The target is a type II toxin-antitoxin system VapC family toxin.

Target sequence: MNLLLDTHALIWFLEGDDSLSVAAKEHIENPENINFVSVATFWEIAIKVSLNKLTMQMALHDFKQTIWENGLEVLPISIEHALFVSQLPFHHRDPFDRILIAQATIDNMAIVSRDKAMQFYNVKTVW

Starting antibody Fv, numbered sequentially along each chain: VH: EVTLKESGPALVKPTQTLTLTCTFSGFSRHIVYLRGGWIRQPPGKALEWLANIYLLDQKYYNPSLKNRLTISKDTSKNQVVLTMTNMDPVDTATYYCARAIRFIFGVWGQGTMVTVSS VL: DIQMTQSPSSLSASVGDRVTITCLASEDINNRLAWYQQKPGKAPKLLIYAASDLQSGVPSRFSGSGSGTDYTLTISSLQPEDFATYYCQQYYSSSVTFGGGTKVEIK

A model of the two together, with the target as the first chain:
């Protein structure tokens, strides 16, 4: 199964935070699943750190290596991903959530997210 | 930087049980998760995978050896343990532990030579 | 089990040569292939994963290619530190298997 982690799921996973649901943890830790992190998630984290709205336990320059060492893969954003956002209904206004929904839809992935608004899109969710 | 070190007996008699311990060290808190495996290499021969263990106690064994192998972990000691029963001289090998990234091995211990003889 | 057949079993080459090592899987492994380098008396070191992705810190003279059942490791310009034994490994199934190894010797 191909999983796409949202920003909160990623941070909670990497920090061992109990806010990550049991089902999400079981799916992410299943070595037969392939876990992806969007480039958009890196961008969102960088913005929030620069605005002092997010404090992380690790330095940002170590972040890419930590992603790889935990078996996570980076998912780039294609032109097709970006343009598909224009077709999404406005259940979300957050551009970072909207690009994740587009990527998951086009690439046939399940989104790992606590956000109940994800259920209004035609995308599989895990929580 | 994470490092791994194997420990256990260098000599084992036929029919005895081998217990090997892999100790993880040099971690930061965000890479403390124990995901490990064991690979052996008889002198002058190819690598042979034995077993993997993951954070939620998921275990995978080489099918040809599964009846002789048990893998476990002790998170409080940062250890992964392999037990192999009914040792035979053909099991003479260097035994490596490694950190598993799904089913590939990104960091390896230096290995420990185990000789099985009377 | 998925059988991995490496060829050649050994080769000799000069510094600066292009070296090619082949790995054949008994069934389609969908690019779930890794390459390892092992120097005498040392543990293996991961070079390549996902058939073609270079591990961090690995020199760019190493490359991987192939698909399906046929995979190749290439060293574009052999260096003195590259003589070693090279292993392929499939990870398509949860029953990991390695190739028999290819020993690269410098003339």
């Amino acid at each position: 199964m191909n999983l796409l982690l949202d920003t909160h799921a990623l941070i909670w996973f990497l920090e061992g935070d109990d806010s990550l649901s049991v089902a999400a943890k079981e799916h992410i830790e299943n070595p037969e699943n392939i876990n992806f992190v969007s480039v958009a998630t890196f961008w969102e984290i960088a913005i929030k750190v620069s605005l002092n709205k997010l404090t992380m336990q690790m330095a940002l320059h170590d972040f890419k290596q930590t992603i790889w060492e935990n078996g996570l893969e980076v998912l780039p954003i294609s032109i097709e991903h970006a343009l598909f956002v224009s077709q999404l209904p406005f259940h979300h206004r957050d551009p970072f959530d909207r690009i994740l929904i587009a990527q998951a839809t086009i690439d046939n992935m399940a989104i790992v997210s606590r956000d109940k608004a994800m259920q209004f899109y035609n995308v599989k969710t895990v929580w | 930087e994470v490092t791994l070190k194997e420990s256990g007996p260098a000599l084992v008699k036929p029919t005895q049980t081998l217990t090997l311990t892999c100790t993880f060290s040099g971690f930061s808190r965000h890479i403390v998760y124990l995901r490990g495996g064991w690979i052996r290499q008889p002198p002058g021969k190819a690598l042979e995978w034995l077993a993997n263990i993951y954070l939620l106690d998921q275990k995978y064994y080489n099918p040809s050896l599964k009846n002789r192998l048990t893998i476990s972990k002790d998170t409080s000691k940062n250890q992964v343990v392999l037990t192999m029963t009914n040792m035979d001289p053909v099991d003479t090998a260097t035994y490596y532990c490694a950190r598993a990234i799904r089913f590939i091995f990104g960091v390896w211990g230096q290995g420990t030579m185990v000789t099985v003889s009377s | 089990d998925i059988q991995m057949t490496q060829s050649p079993s050994s080769l000799s080459a000069s510094v600066g040569d292009r070296v090619t090592i082949t790995c054949l899987a008994s069934e389609d492994i969908n690019n779930r292939l890794a390459w390892y380098q092992q120097k005498p008396g040392k543990a293996p070191k991961l070079l390549i994963y996902a058939a073609s992705d270079l591990q961090s810190g690995v020199p760019s003279r190493f490359s991987g290619s192939g698909s399906g059942t046929d995979y190749t490791l290439t060293i574009s310009s052999l260096q003195p530190e590259d003589f070693a034994t090279y292993y392929c490994q499939q990870y398509y199934s949860s029953s990991v298997t390695f190739g028999g190894g290819t020993k690269v010797e410098i003339k």

All structures and binding outcomes here are computed predictions, not measurements.

With the starting design as the baseline, heavy-chain I101K lowers predicted affinity for the target. This CDR-H3 isoleucine rests against target W68 and E69, and lysine reaches the same residues without forming a salt bridge to E69. The edit probably trades a good nonpolar partner for the tryptophan for a charge that goes unpaired. I101 stays.

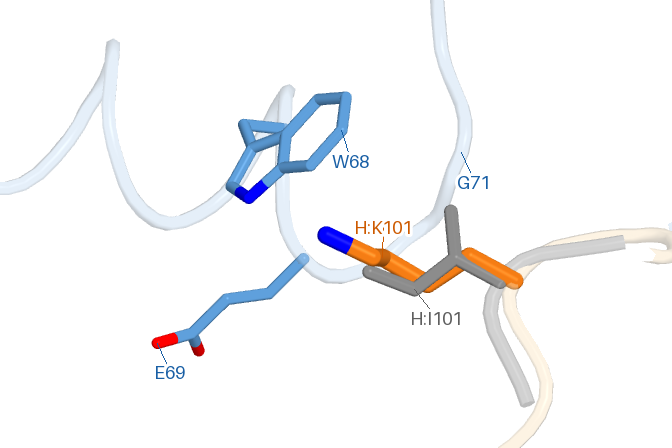
Heavy-chain I101K beside target W68, E69 and G71, with the old side chain in gray, the new one in orange and target residues in blue. Each close-up shows one of several predicted models, with close polar atoms joined by dashes; a bond that most other predictions lack is treated as absent in the text.

Introduce heavy-chain Q58R and what you get is an improvement in predicted binding. The glutamine, in CDR-H2, hydrogen-bonds to the backbone of target E29. Arginine gives up that bond and lies against target N30, while heavy-chain Y33 gains packing against target F13. No salt bridge to R58 appears, but a positive charge may suit a stretch of target that carries E26, E29 and E32. Q58R is carried forward.

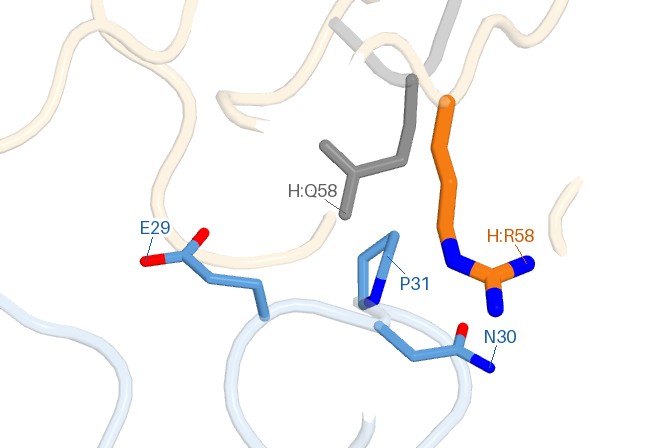
Heavy-chain Q58R with target E29, N30 and P31.

As long as heavy-chain R29N is included, the binder is expected to track the best design so far closely. By this point the CDR-H1 arginine only grazes target Q57, and asparagine finds no lasting partner, so the position seems to contribute little. Heavy-chain Y33 also loses its hydrogen bond and packing with target F13, at no evident cost. The edit is not kept.

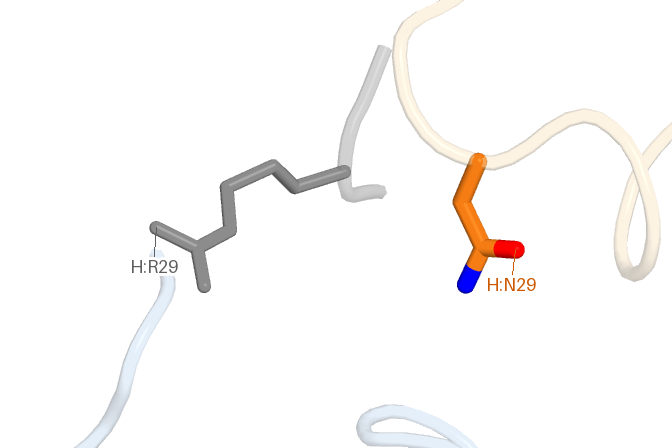
Heavy-chain R29N, with the earlier binder overlaid on the new pose and no target residue near enough to draw.

With the best design so far as the baseline, heavy-chain R58D sharply lowers predicted affinity. Arginine sits against target N30, whereas the aspartate design cannot be placed reliably on the target, leaving no new contacts to interpret. Repulsion from the nearby target glutamates is a plausible cause, since the edit reverses the charge. R58 stays.

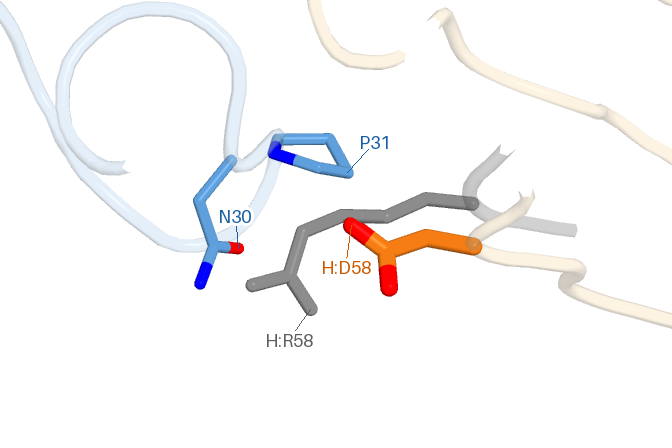
Heavy-chain R58D with target N30 and P31.

Introduce heavy-chain R58L and the result is a steep decline in modelled binding. Leucine still meets target N30 and also reaches target E29, while heavy-chain L56 loses its own contact with E29. Simply touching N30 is apparently not enough. A nonpolar side chain likely suits this polar, acidic surface poorly, and it may also displace its neighbor. R58 is retained.

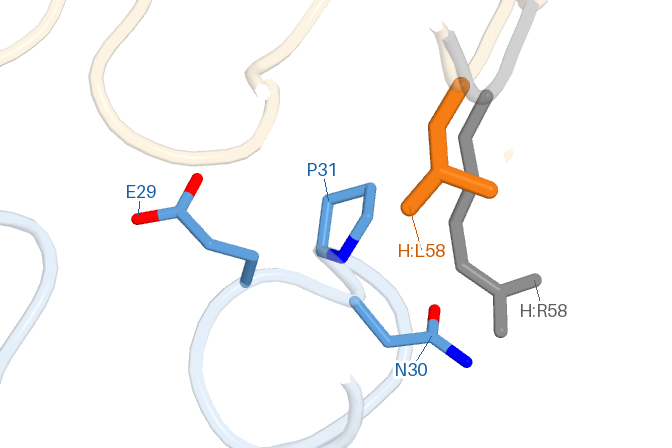
Heavy-chain R58L with target E29, N30 and P31.

As long as light-chain Q55F is included, the binder is predicted to underperform the best design so far. Both glutamine and phenylalanine at this CDR-L2 position lie against target W68, so the contacts do not explain the loss. An aromatic ring is often a good neighbor for tryptophan, but here it may be too bulky or rigid. Light-chain Q55 stays.

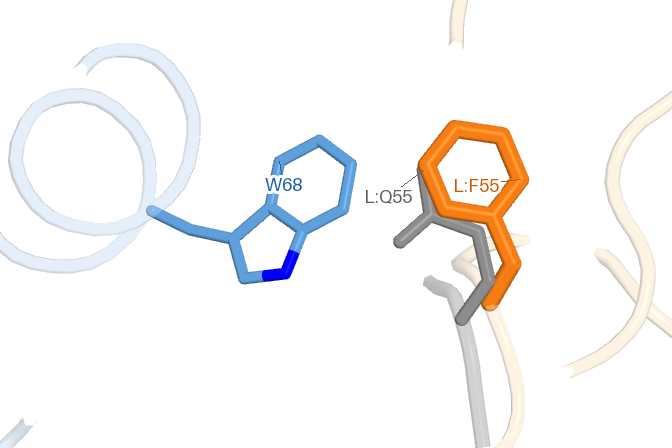
Light-chain Q55F with target W68.

Taking the best design so far as the baseline, heavy-chain L55S raises predicted affinity for the target. The CDR-H2 leucine presses a nonpolar side chain against target E29, and serine replaces that contact with a hydrogen bond. A small hydroxyl donor is a natural partner for a carboxylate, which probably accounts for the gain. L55S is carried forward alongside Q58R.

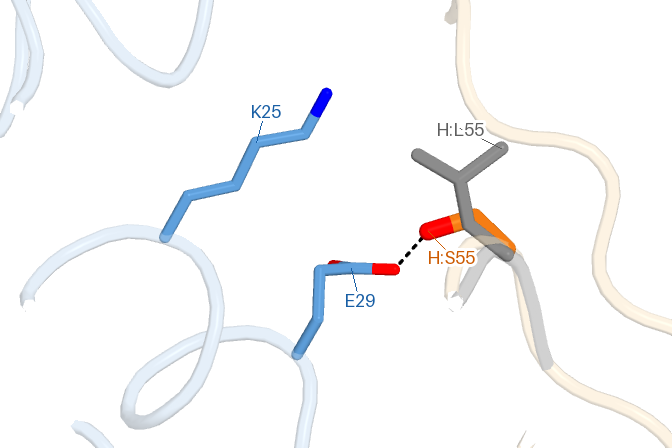
Heavy-chain L55S with target K25 and E29.

Introduce heavy-chain R58H and what you get is a decline in predicted binding. Histidine keeps the contact with target N30 and adds target P31, but heavy-chain F103 no longer touches target E32. Histidine is polar, yet shorter than arginine and mostly uncharged at neutral pH. Together with the glutamine, aspartate and leucine results, this suggests a preference for a long, positive side chain. R58 stays.

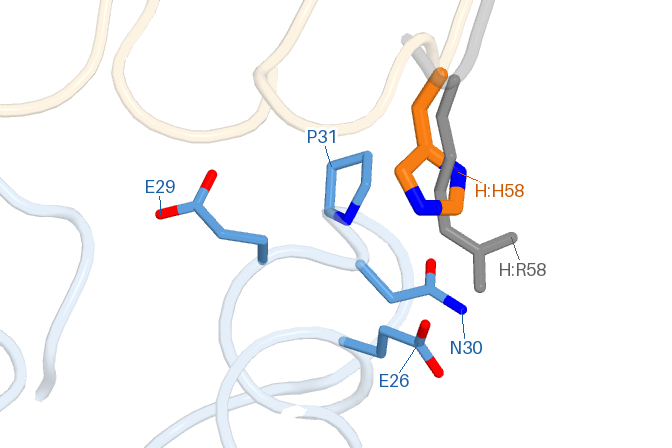
Heavy-chain R58H with target E26, E29, N30 and P31.

With heavy-chain Y33L included, the binder is expected to bind more weakly than the best design so far. The CDR-H1 tyrosine lies against target F13 and E29 and hydrogen-bonds to the F13 backbone. Leucine preserves the packing but has no hydroxyl to make that bond. Heavy-chain R35 also loses its salt bridge to target E29, and heavy-chain L56 loses contact with target K25 and E29. A new hydrogen bond from heavy-chain R58 to the backbone of target E26 does not make up the difference. Because the F13 bond disappears without penalty in the R29N design, the wider disturbance around E29 may matter more. Y33 is retained.

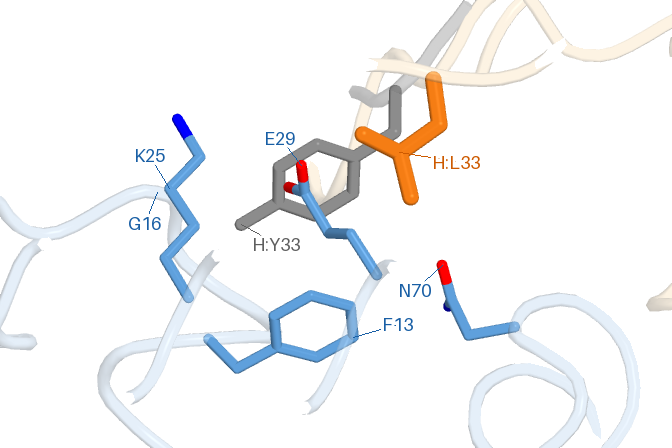
Heavy-chain Y33L with target F13, G16, K25, E29 and N70.

Against the best design so far, heavy-chain Y54K greatly lowers computed affinity. The CDR-H2 tyrosine rests on target P31, and the lysine design yields no trustworthy binding arrangement. Aromatic rings stack well against proline, so losing that flat surface is a likely cause, although there are no reliable new contacts to confirm it. Y54 stays.

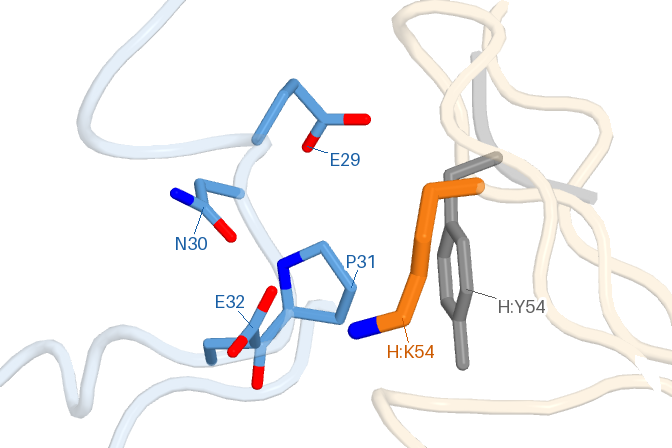
Heavy-chain Y54K, overlaid on the earlier design's pose, with target E29, N30, P31 and E32.

Introduce heavy-chain V32Q and you get essentially no shift in predicted binding. The CDR-H1 valine only brushes target G16, while the longer glutamine hydrogen-bonds to the backbone of target L14. That bond may do no more than repay the cost of taking a flexible polar side chain out of water. The edit is not kept.

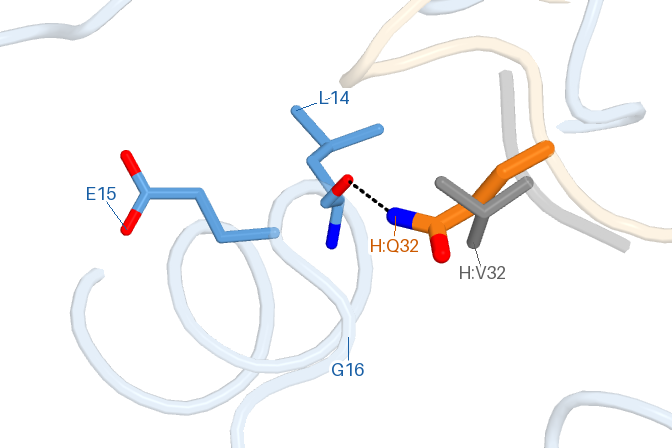
Heavy-chain V32Q with target L14, E15 and G16.

As long as heavy-chain I104L is included, the binder is predicted to outbind the best design so far. Isoleucine and leucine at this CDR-H3 position both lean on target W68, so the contacts alone give no reason for the gain. The two differ only in branching, and leucine's shape may fit the indole ring more closely. I104L is carried forward with Q58R and L55S.

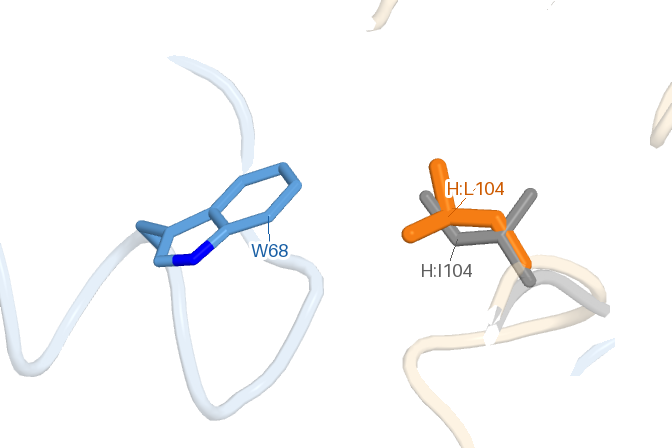
Heavy-chain I104L with target W68.

With the best design so far as the baseline, heavy-chain I101N lowers modelled affinity. Isoleucine's packing against target W68 gives way to hydrogen bonds with the backbone of target W68 and G71, and heavy-chain R102 gains contact with target P31. As with lysine at this position, a polar side chain seems a poor substitute for a nonpolar one, even when it finds bonding partners. I101 is retained.

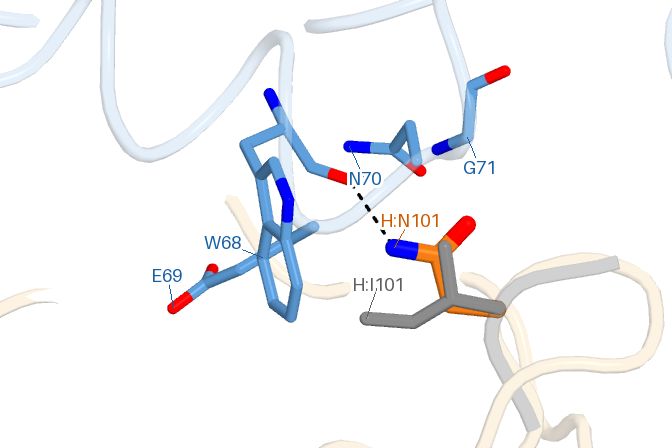
Heavy-chain I101N with target W68, E69, N70 and G71.

Introduce heavy-chain L104M and predicted binding stays about where it is. Methionine lies against target W68 as leucine does, and heavy-chain S55 picks up packing and a backbone hydrogen bond with target E29, with no net benefit. A flexible nonpolar side chain appears to serve about as well as leucine here. L104 stays.

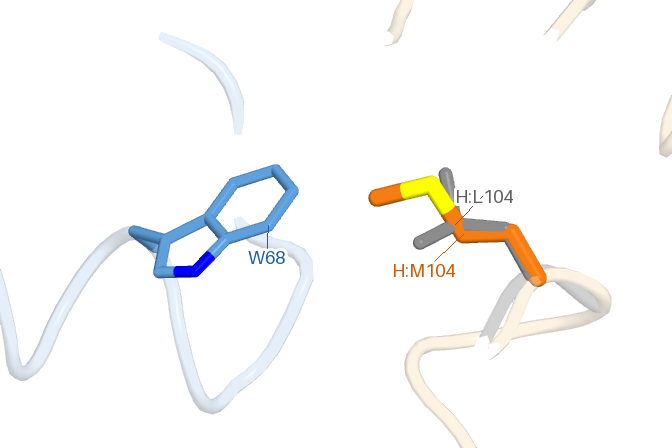
Heavy-chain L104M with target W68.

The best design overall carries heavy-chain L55S, Q58R and I104L. It is predicted to bind far better than the starting design, and its interface is modelled with confidence.

Final sequence: VH: EVTLKESGPALVKPTQTLTLTCTFSGFSRHIVYLRGGWIRQPPGKALEWLANIYSLDRKYYNPSLKNRLTISKDTSKNQVVLTMTNMDPVDTATYYCARAIRFLFGVWGQGTMVTVSS VL: DIQMTQSPSSLSASVGDRVTITCLASEDINNRLAWYQQKPGKAPKLLIYAASDLQSGVPSRFSGSGSGTDYTLTISSLQPEDFATYYCQQYYSSSVTFGGGTKVEIK

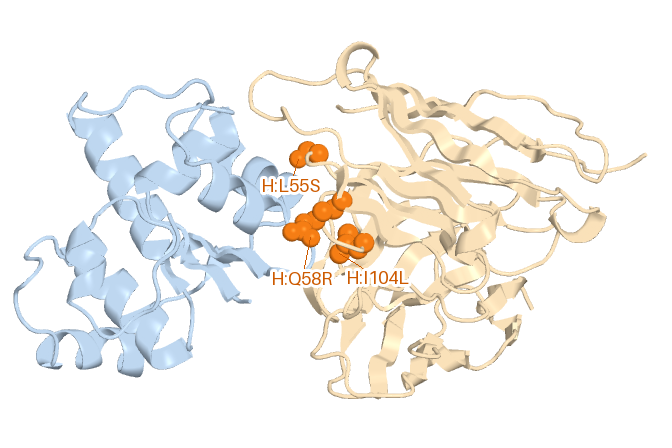
The whole final complex, with the target in pale blue, the binder in pale orange and the side chains that differ from the start as orange spheres.

The predictions favor a binder that meets two kinds of target surface. Around the acidic stretch from target E26 to E32, they favor hydrogen-bond donors and positive charge: a small hydroxyl at heavy-chain 55, arginine at heavy-chain 58 and tyrosine at heavy-chain 33. They also favor keeping the ring of heavy-chain Y54 against target P31. Around target W68, they favor aliphatic side chains, with isoleucine at heavy-chain 101 and leucine or methionine at heavy-chain 104, while glutamine fares better than phenylalanine at light-chain 55.

Other modelled contacts are untested by edits. Heavy-chain R35 and L56 engage target E29, and heavy-chain Y60, R102 and F103 hold the target loop from P31 to N33. Light-chain L46 and Y49 flank target W68, and light-chain R32 forms a salt bridge with target E73.

The edits at heavy-chain 29 and 32 make little predicted difference. The predictions disfavor polar or charged replacements at heavy-chain 101, leucine at heavy-chain 33 and histidine at heavy-chain 58. They count most strongly against aspartate or leucine at heavy-chain 58 and against exchanging the ring at heavy-chain 54 for lysine.